# Designing an antibody against SecB

How can one antibody satisfy a site that combines an exposed strand, nonpolar helix surfaces and a mixture of lysines and glutamates? That is the chemical problem posed by the bacterial protein-export chaperone SecB. All structures and changes in binding described here are computed, not measured.

Target sequence: MSENETPVENAEQEANQQPQAGFAMEKVYVKDASFESPNSPIVFTKAWQPKVKMDLNTKHTVIESEVHEVAVTITLTVSVEDMTAYIVEVQQAGIFRIVGLEGVQYHHAVGAVCPNLLFPYLRESIDNIVVKGGFQPVMLAPINFDAMFAQAMAKKQQQEQEAASAEAAESTVQ

Starting antibody Fv: VH: EVQLVESGGGLVQPGGSLRLSCAASGFDIKYDFIHWVRQAPGKGLEWVAYIFPAIIFMSYADSVKGRFTISADTSKNTAYLQMNSLRAEDTAVYYCAREDDIDGTGLAYWGQGTLVTVSS VL: DIQMTQSPSSLSASVGDRVTITCRASQSIDNYFAWYQQKPGKAPKLLIYSADKLQSGVPSRFSGSRSGTDFTLTISSLQPEDFATYYCQQSYYTPWTFGQGTKVEIK

Predicted starting complex, target first:
Amino acid sequence: MSENETPVENAEQEANQQPQAGFAMEKVYVKDASFESPNSPIVFTKAWQPKVKMDLNTKHTVIESEVHEVAVTITLTVSVEDMTAYIVEVQQAGIFRIVGLEGVQYHHAVGAVCPNLLFPYLRESIDNIVVKGGFQPVMLAPINFDAMFAQAMAKKQQQEQEAASAEAAESTVQ
Amino acid sequence: EVQLVESGGGLVQPGGSLRLSCAASGFDIKYDFIHWVRQAPGKGLEWVAYIFPAIIFMSYADSVKGRFTISADTSKNTAYLQMNSLRAEDTAVYYCAREDDIDGTGLAYWGQGTLVTVSS
Amino acid sequence: DIQMTQSPSSLSASVGDRVTITCRASQSIDNYFAWYQQKPGKAPKLLIYSADKLQSGVPSRFSGSRSGTDFTLTISSLQPEDFATYYCQQSYYTPWTFGQGTKVEIK
């Protein structure tokens, strides 16, 4: 079963014969945004060869049984010649209606599908703010949250198999 | 052997803060769901939060949203629960736990717990 | 939130008795359900996962079953070490929620 497919806006295709599975993004909003440029104007005299440090997190809150807030926060710390050019942080949130997803599909929805949908908005907000700060847009590379989720789950399964093998060996010794 | 060891509990006044630690061994917390579950004295179990560090994903119960922050330091194989604006109803034994190895429908691995007491 | 209603709140039983504890979910949760045992001063111990699957190291006298949103833990022949409090729990949606517990005491 492919976990890369999302039931977003296509859930009604099967509505008449099955429990209503559904996924919809109902609202998108910036929850928090900040920008600082601690070394302006001196930083503008430097050769622009930026080093970018990115910190990312996702927060999820159940508002009602079918209504979820997912918020993705990216903090960029950008430096040139070991001098901080700027620090920008944006928390991009959305409200999602999630119905009839369970287990791994539910975790995939909130942990990968929702962040994937929010990321283009977040990327645009970061570049907009950065340009207003007098710097070139960062143009963040795409983040494939589906691939990150799939890779993480595969690693989890691998370490569980290794633990099971070690436990079996200990049991046979006793 | 999978082990989880909580620490950082203690007595704190209402409005105060504490940070709990969950030191893990026998597995890499980066690739697992790490939960906090609490139990008030003489009461039942209440789920608090979880983190999946590999994708830096967190989820919280409504009762602690905005006050508690779950985090992880994968280089130390340790999860944390930062508790701010503590209230008397936060008094509980706090457990960290890891999901079962099969399908994650239950919490198979638990620490021994650390007591947090919030009182004047 | 999904409410888990556990019954009874307590029971008294003798060694050798068959004990049954039930738990009802407020909505469909499929097999995303577990049973735990907890003794005073100890962390909970997982007994049953996926509603009816026995966790490794748990004695076979424990079993779980599901009928719709009703879940049952059965201890076929109660042993002295089984006097404890039992909790049900759903893992279908966050927040994960527990039943209020069932205390099994010596008659």

Antibody residues carry H: for the heavy chain or L: for the light chain, while unprefixed residues belong to SecB. Numbering is sequential along each chain. Each variant is built on and compared with the incumbent, the best design so far.

## The heavy-chain loops

H:F57, in CDR-H2, rests against T58, H60, V110 and G111. Is the H:F57N variant worth synthesizing for tighter binding?

No, it is predicted to bind far worse. The model finds no reliable placement for the antibody, so new contacts cannot be described. A small polar amide is probably a poor cover for the nonpolar surface around V110.

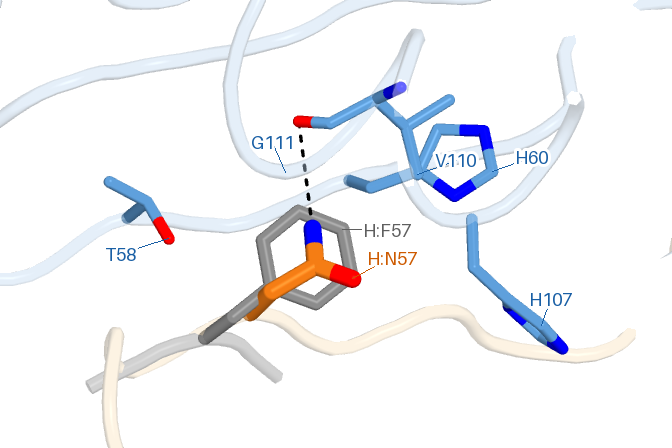
H:F57N near T58, H60, H107, V110 and G111, with the old side chain gray, the new one orange and target residues blue. The close-ups each come from a single predicted structure, whose polar contacts are dashed; the discussion ignores those that don't recur across predictions.

H:D100, in CDR-H3, only grazes K156 and E160. Is H:D100S enhancing, neutral or detrimental for predicted affinity?

Enhancing, and this variant becomes the incumbent. The serine has no lasting target contact, but H:E99 gains a salt bridge with K156, and the H:D101 backbone hydrogen-bonds to the same lysine. Some contacts elsewhere fade, including the H:D32 hydrogen bond to Q159. Removing a charge from this acidic loop may ease repulsion and let its neighbors settle.

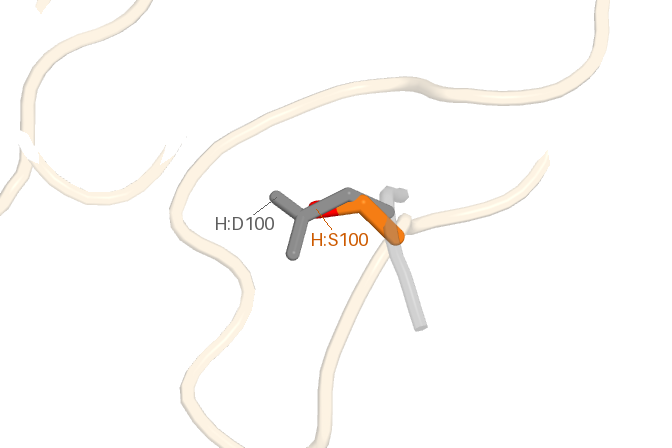
H:D100S, with no target residue close enough to be drawn.

H:F27, in CDR-H1, brushes Q159. In the model, does H:F27M tighten or loosen the complex?

Neither; the modelled complex is about as tight, and the incumbent stays. Methionine makes the same glancing contact, suggesting that the ring adds little here.

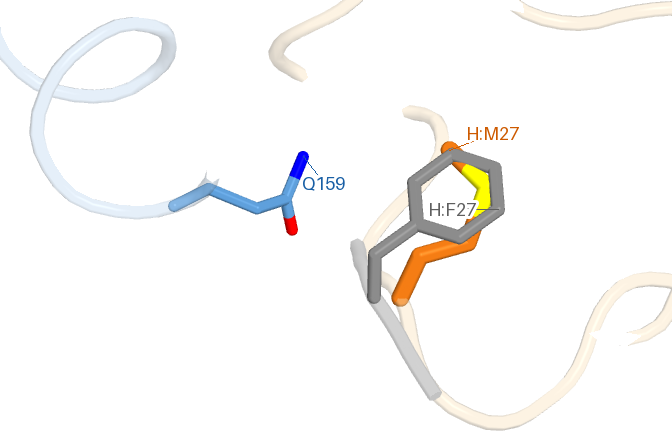
H:F27M beside Q159.

H:Y31, also in CDR-H1, lies against K155 and hydrogen-bonds to Q159 through its backbone. How does predicted affinity change with H:Y31E?

It falls sharply, and no dependable bound arrangement emerges. Glutamate could in principle pair with a lysine, but that probably cannot replace a broad ring lying along the lysine's hydrocarbon stem.

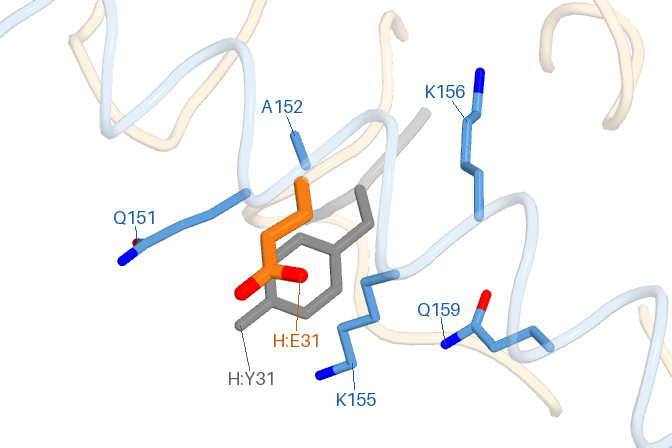
H:Y31E near Q151, A152, K155, K156 and Q159.

## The strand edge and the neighboring helix

H:I56, in CDR-H2, touches L56 and N57 and pairs its backbone with that of T58. What does H:I56F do to the modelled interaction?

It tightens the interaction greatly, making this the new incumbent. Phenylalanine keeps the L56 contact and the backbone pairing, and trades N57 for M148. H:Y60 also gains a backbone hydrogen bond with H60. The larger ring seems to bridge nonpolar side chains on the strand and the helix.

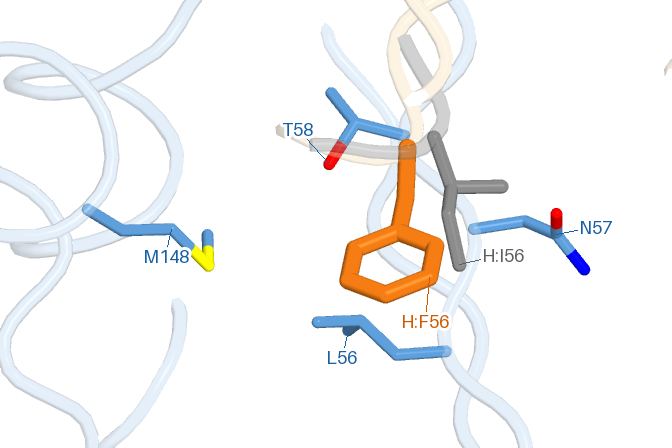
H:I56F among L56, N57, T58 and M148.

Next door, H:M58 leans on N57 and pairs its backbone with T58 and H60. Is a colleague right to expect that H:M58T binds more poorly than the incumbent?

No, predicted binding is comparable, and methionine stays. Threonine gives up the N57 contact, preserves the pairing and adds a hydrogen bond to the T58 backbone. This position appears to work mainly through its main chain.

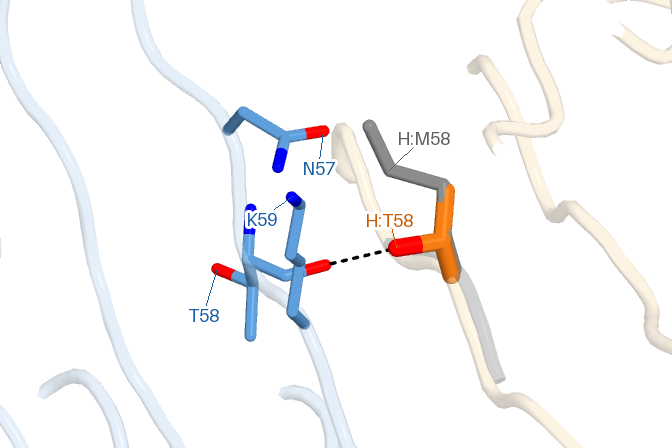
H:M58T beside N57, T58 and K59.

Back on the helix, H:Y31 still meets K155 with its ring and Q159 with its backbone. Would H:Y31V be worth making to improve binding?

No, predicted binding is much weaker. Valine touches K155 and K156, but the backbone bond to Q159 disappears, as does the one from H:D101 to K156. Since both an acidic and a small nonpolar replacement fare badly, tyrosine's size and flat shape are probably what count.

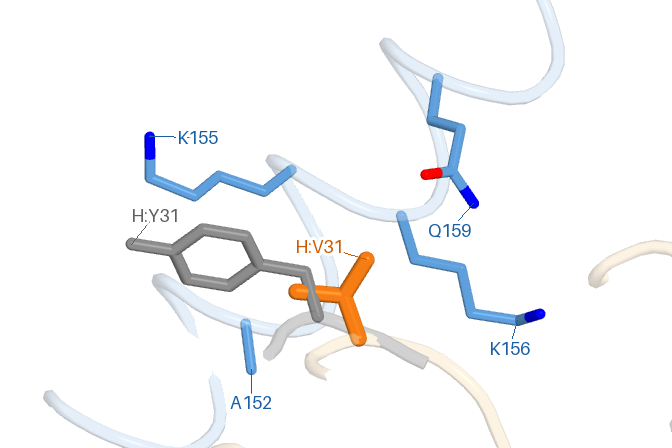
H:Y31V near A152, K155, K156 and Q159.

## The CDR3 loops

H:R98, at the base of CDR-H3, has only slight contact with Q159 and E160. How should the predicted effect of H:R98Y be classified?

As detrimental. Tyrosine is just as marginal a contact, while H:A54, H:I55 and H:I102 lose packing against A152, G111 and K156, respectively. Direct contacts do not explain the drop; arginine may support the acidic loop or offset the charge of E160.

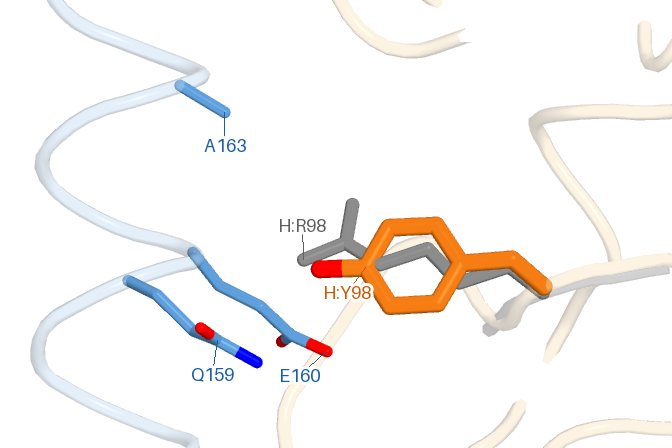
H:R98Y near Q159, E160 and A163.

H:D103, further along CDR-H3, just reaches V104. Does H:D103G tighten or loosen the computed complex?

It loosens the complex. Glycine skims G103, V104 and H107, and H:D101 loses its backbone bond to K156, although CDR-H1 gains contacts. The cause is uncertain, but glycine may leave the loop too flexible.

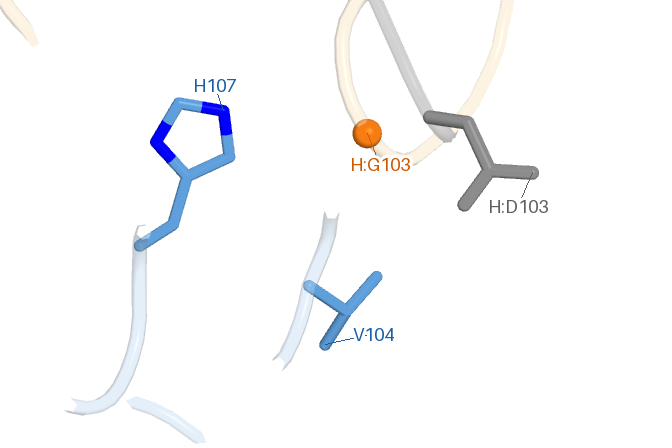
H:D103G beside V104 and H107.

H:R98 remains at the fringe of Q159 and E160. What happens to predicted affinity with H:R98I?

It falls. Isoleucine makes no persistent target contact, and hydrogen bonds from H:S59 to H60 and from H:D101 to K156 are lost. Both uncharged replacements do worse, consistent with an indirect role for arginine's charge or length.

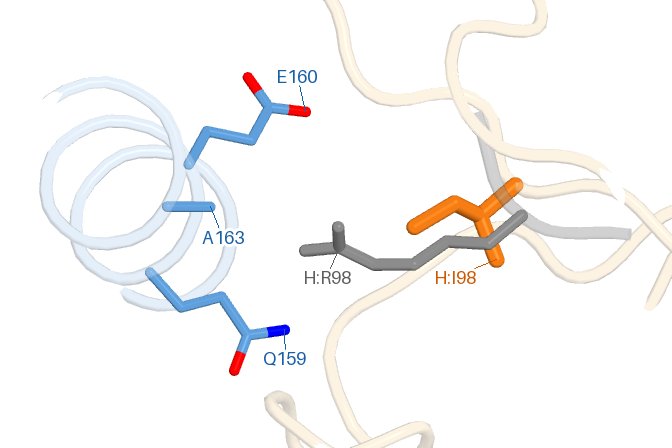
H:R98I near Q159, E160 and A163.

L:Y92, in CDR-L3, sits against E102. What does L:Y92H do to the predicted interaction?

Nothing notable; the interaction holds, and tyrosine is kept. Histidine preserves the packing and adds a hydrogen bond to E102. An exposed bond like this may gain little because water makes an equally good partner.

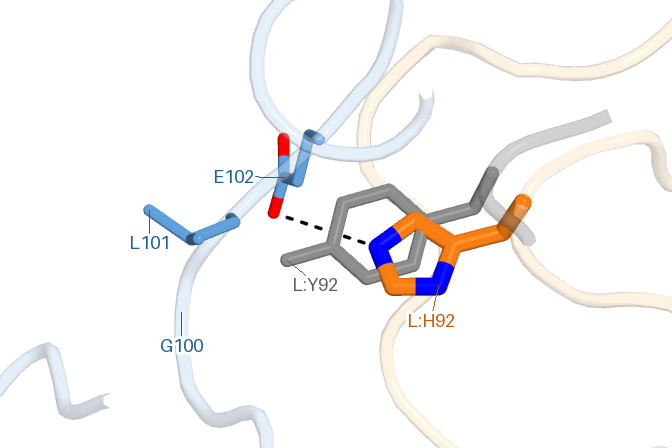
L:Y92H beside G100, L101 and E102.

## The nonpolar patch and its surroundings

H:I55, in CDR-H2, nestles against G111, M148 and F149. Is it true that H:I55T is expected to bind more poorly than the incumbent?

Yes, by a wide margin. Threonine still reaches M148 and F149 but loses G111. It is smaller and brings a hydroxyl into oily surroundings, which probably costs both packing and favorable contact with water.

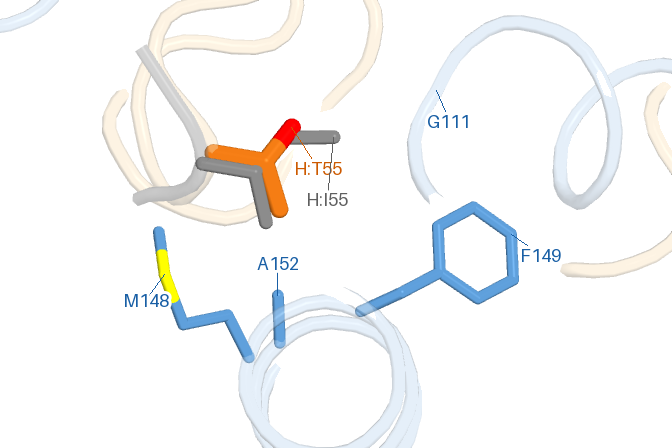
H:I55T among G111, M148, F149 and A152.

H:F57 still contacts T58, H60, V110 and G111. Is H:F57L worth synthesizing for tighter binding?

Yes, likely so: predicted binding improves, and it becomes the incumbent. Leucine keeps T58 and V110 but releases H60 and G111. Elsewhere, H:F52 gains contact with K156, H:M58 with K59 and H:F27 with Q159, while a few contacts lapse, including the H:Y50 hydrogen bond to H107. Together with the asparagine result, this suggests that the position needs nonpolar character, with a slimmer side chain letting the loop seat better.

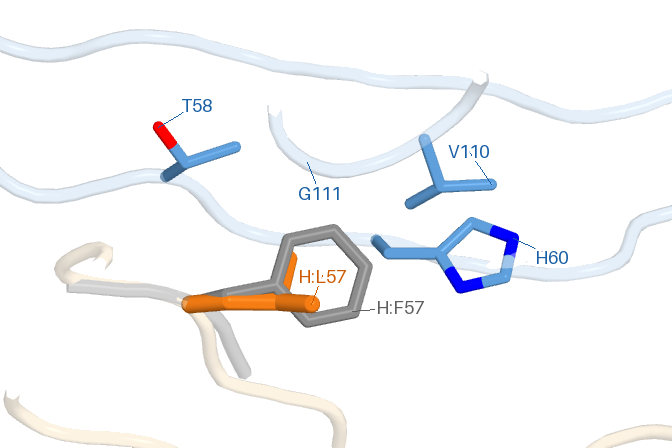
H:F57L among T58, H60, V110 and G111.

H:K30, in CDR-H1, has no consistent contact with SecB. Is H:K30E predicted to be enhancing, neutral or detrimental?

Neutral, so lysine stays. Glutamate does not engage the target either, which probably explains why reversing the charge matters so little.

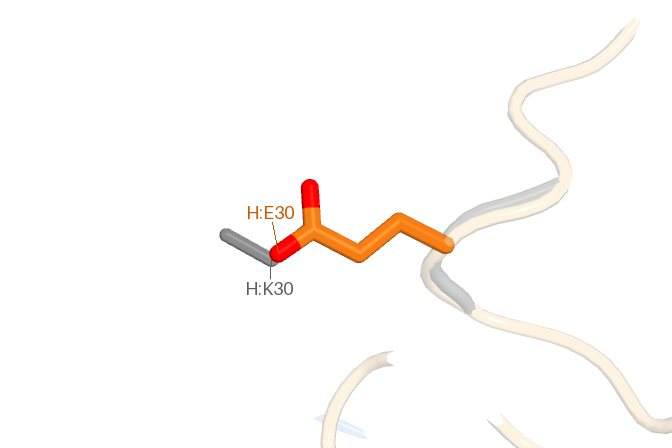
H:K30E, with no target residue near enough to be shown.

In the current incumbent, H:I55 rests on F149. In the model, does H:I55L tighten or loosen the complex?

Neither, and isoleucine is retained. Leucine keeps F149 and also reaches A152. Unlike threonine, it preserves size and nonpolar character, which seem to matter more than branching.

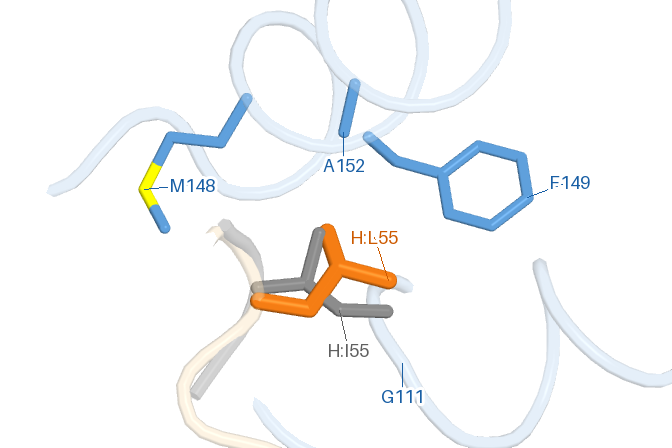
H:I55L among G111, M148, F149 and A152.

## The whole interface

The best design carries H:D100S, H:I56F and H:F57L. Its interface is modelled with confidence, and its predicted binding is far better than that of the starting antibody.

Final sequence: VH: EVQLVESGGGLVQPGGSLRLSCAASGFDIKYDFIHWVRQAPGKGLEWVAYIFPAIFLMSYADSVKGRFTISADTSKNTAYLQMNSLRAEDTAVYYCARESDIDGTGLAYWGQGTLVTVSS VL: DIQMTQSPSSLSASVGDRVTITCRASQSIDNYFAWYQQKPGKAPKLLIYSADKLQSGVPSRFSGSRSGTDFTLTISSLQPEDFATYYCQQSYYTPWTFGQGTKVEIK

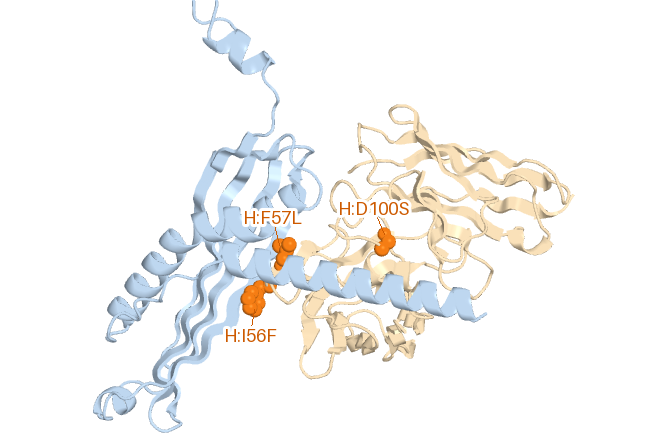
The final complex, with SecB pale blue, the antibody pale orange and side chains that differ from the start as orange spheres.

What does SecB want from a binder? The predictions favor a CDR-H2 that pairs its backbone with T58 and H60 and presents nonpolar side chains: isoleucine or leucine at H:55 against F149, phenylalanine at H:56 between L56 and M148, and leucine at H:57 against T58 and V110.

Along the helix, they favor tyrosine at H:31 beside K155, with H:D32 and H:E99 forming salt bridges to K156. CDR-H3 does better with serine than aspartate at H:100, and with H:R98 and H:D103 retained. Positions H:27, H:30, H:58 and L:92 tolerate the substitutions tried, without gain.

The predictions argue against small polar residues at H:55 or H:57, against giving up the ring at H:31, and against assuming that a CDR-H3 residue is dispensable because it makes little direct contact.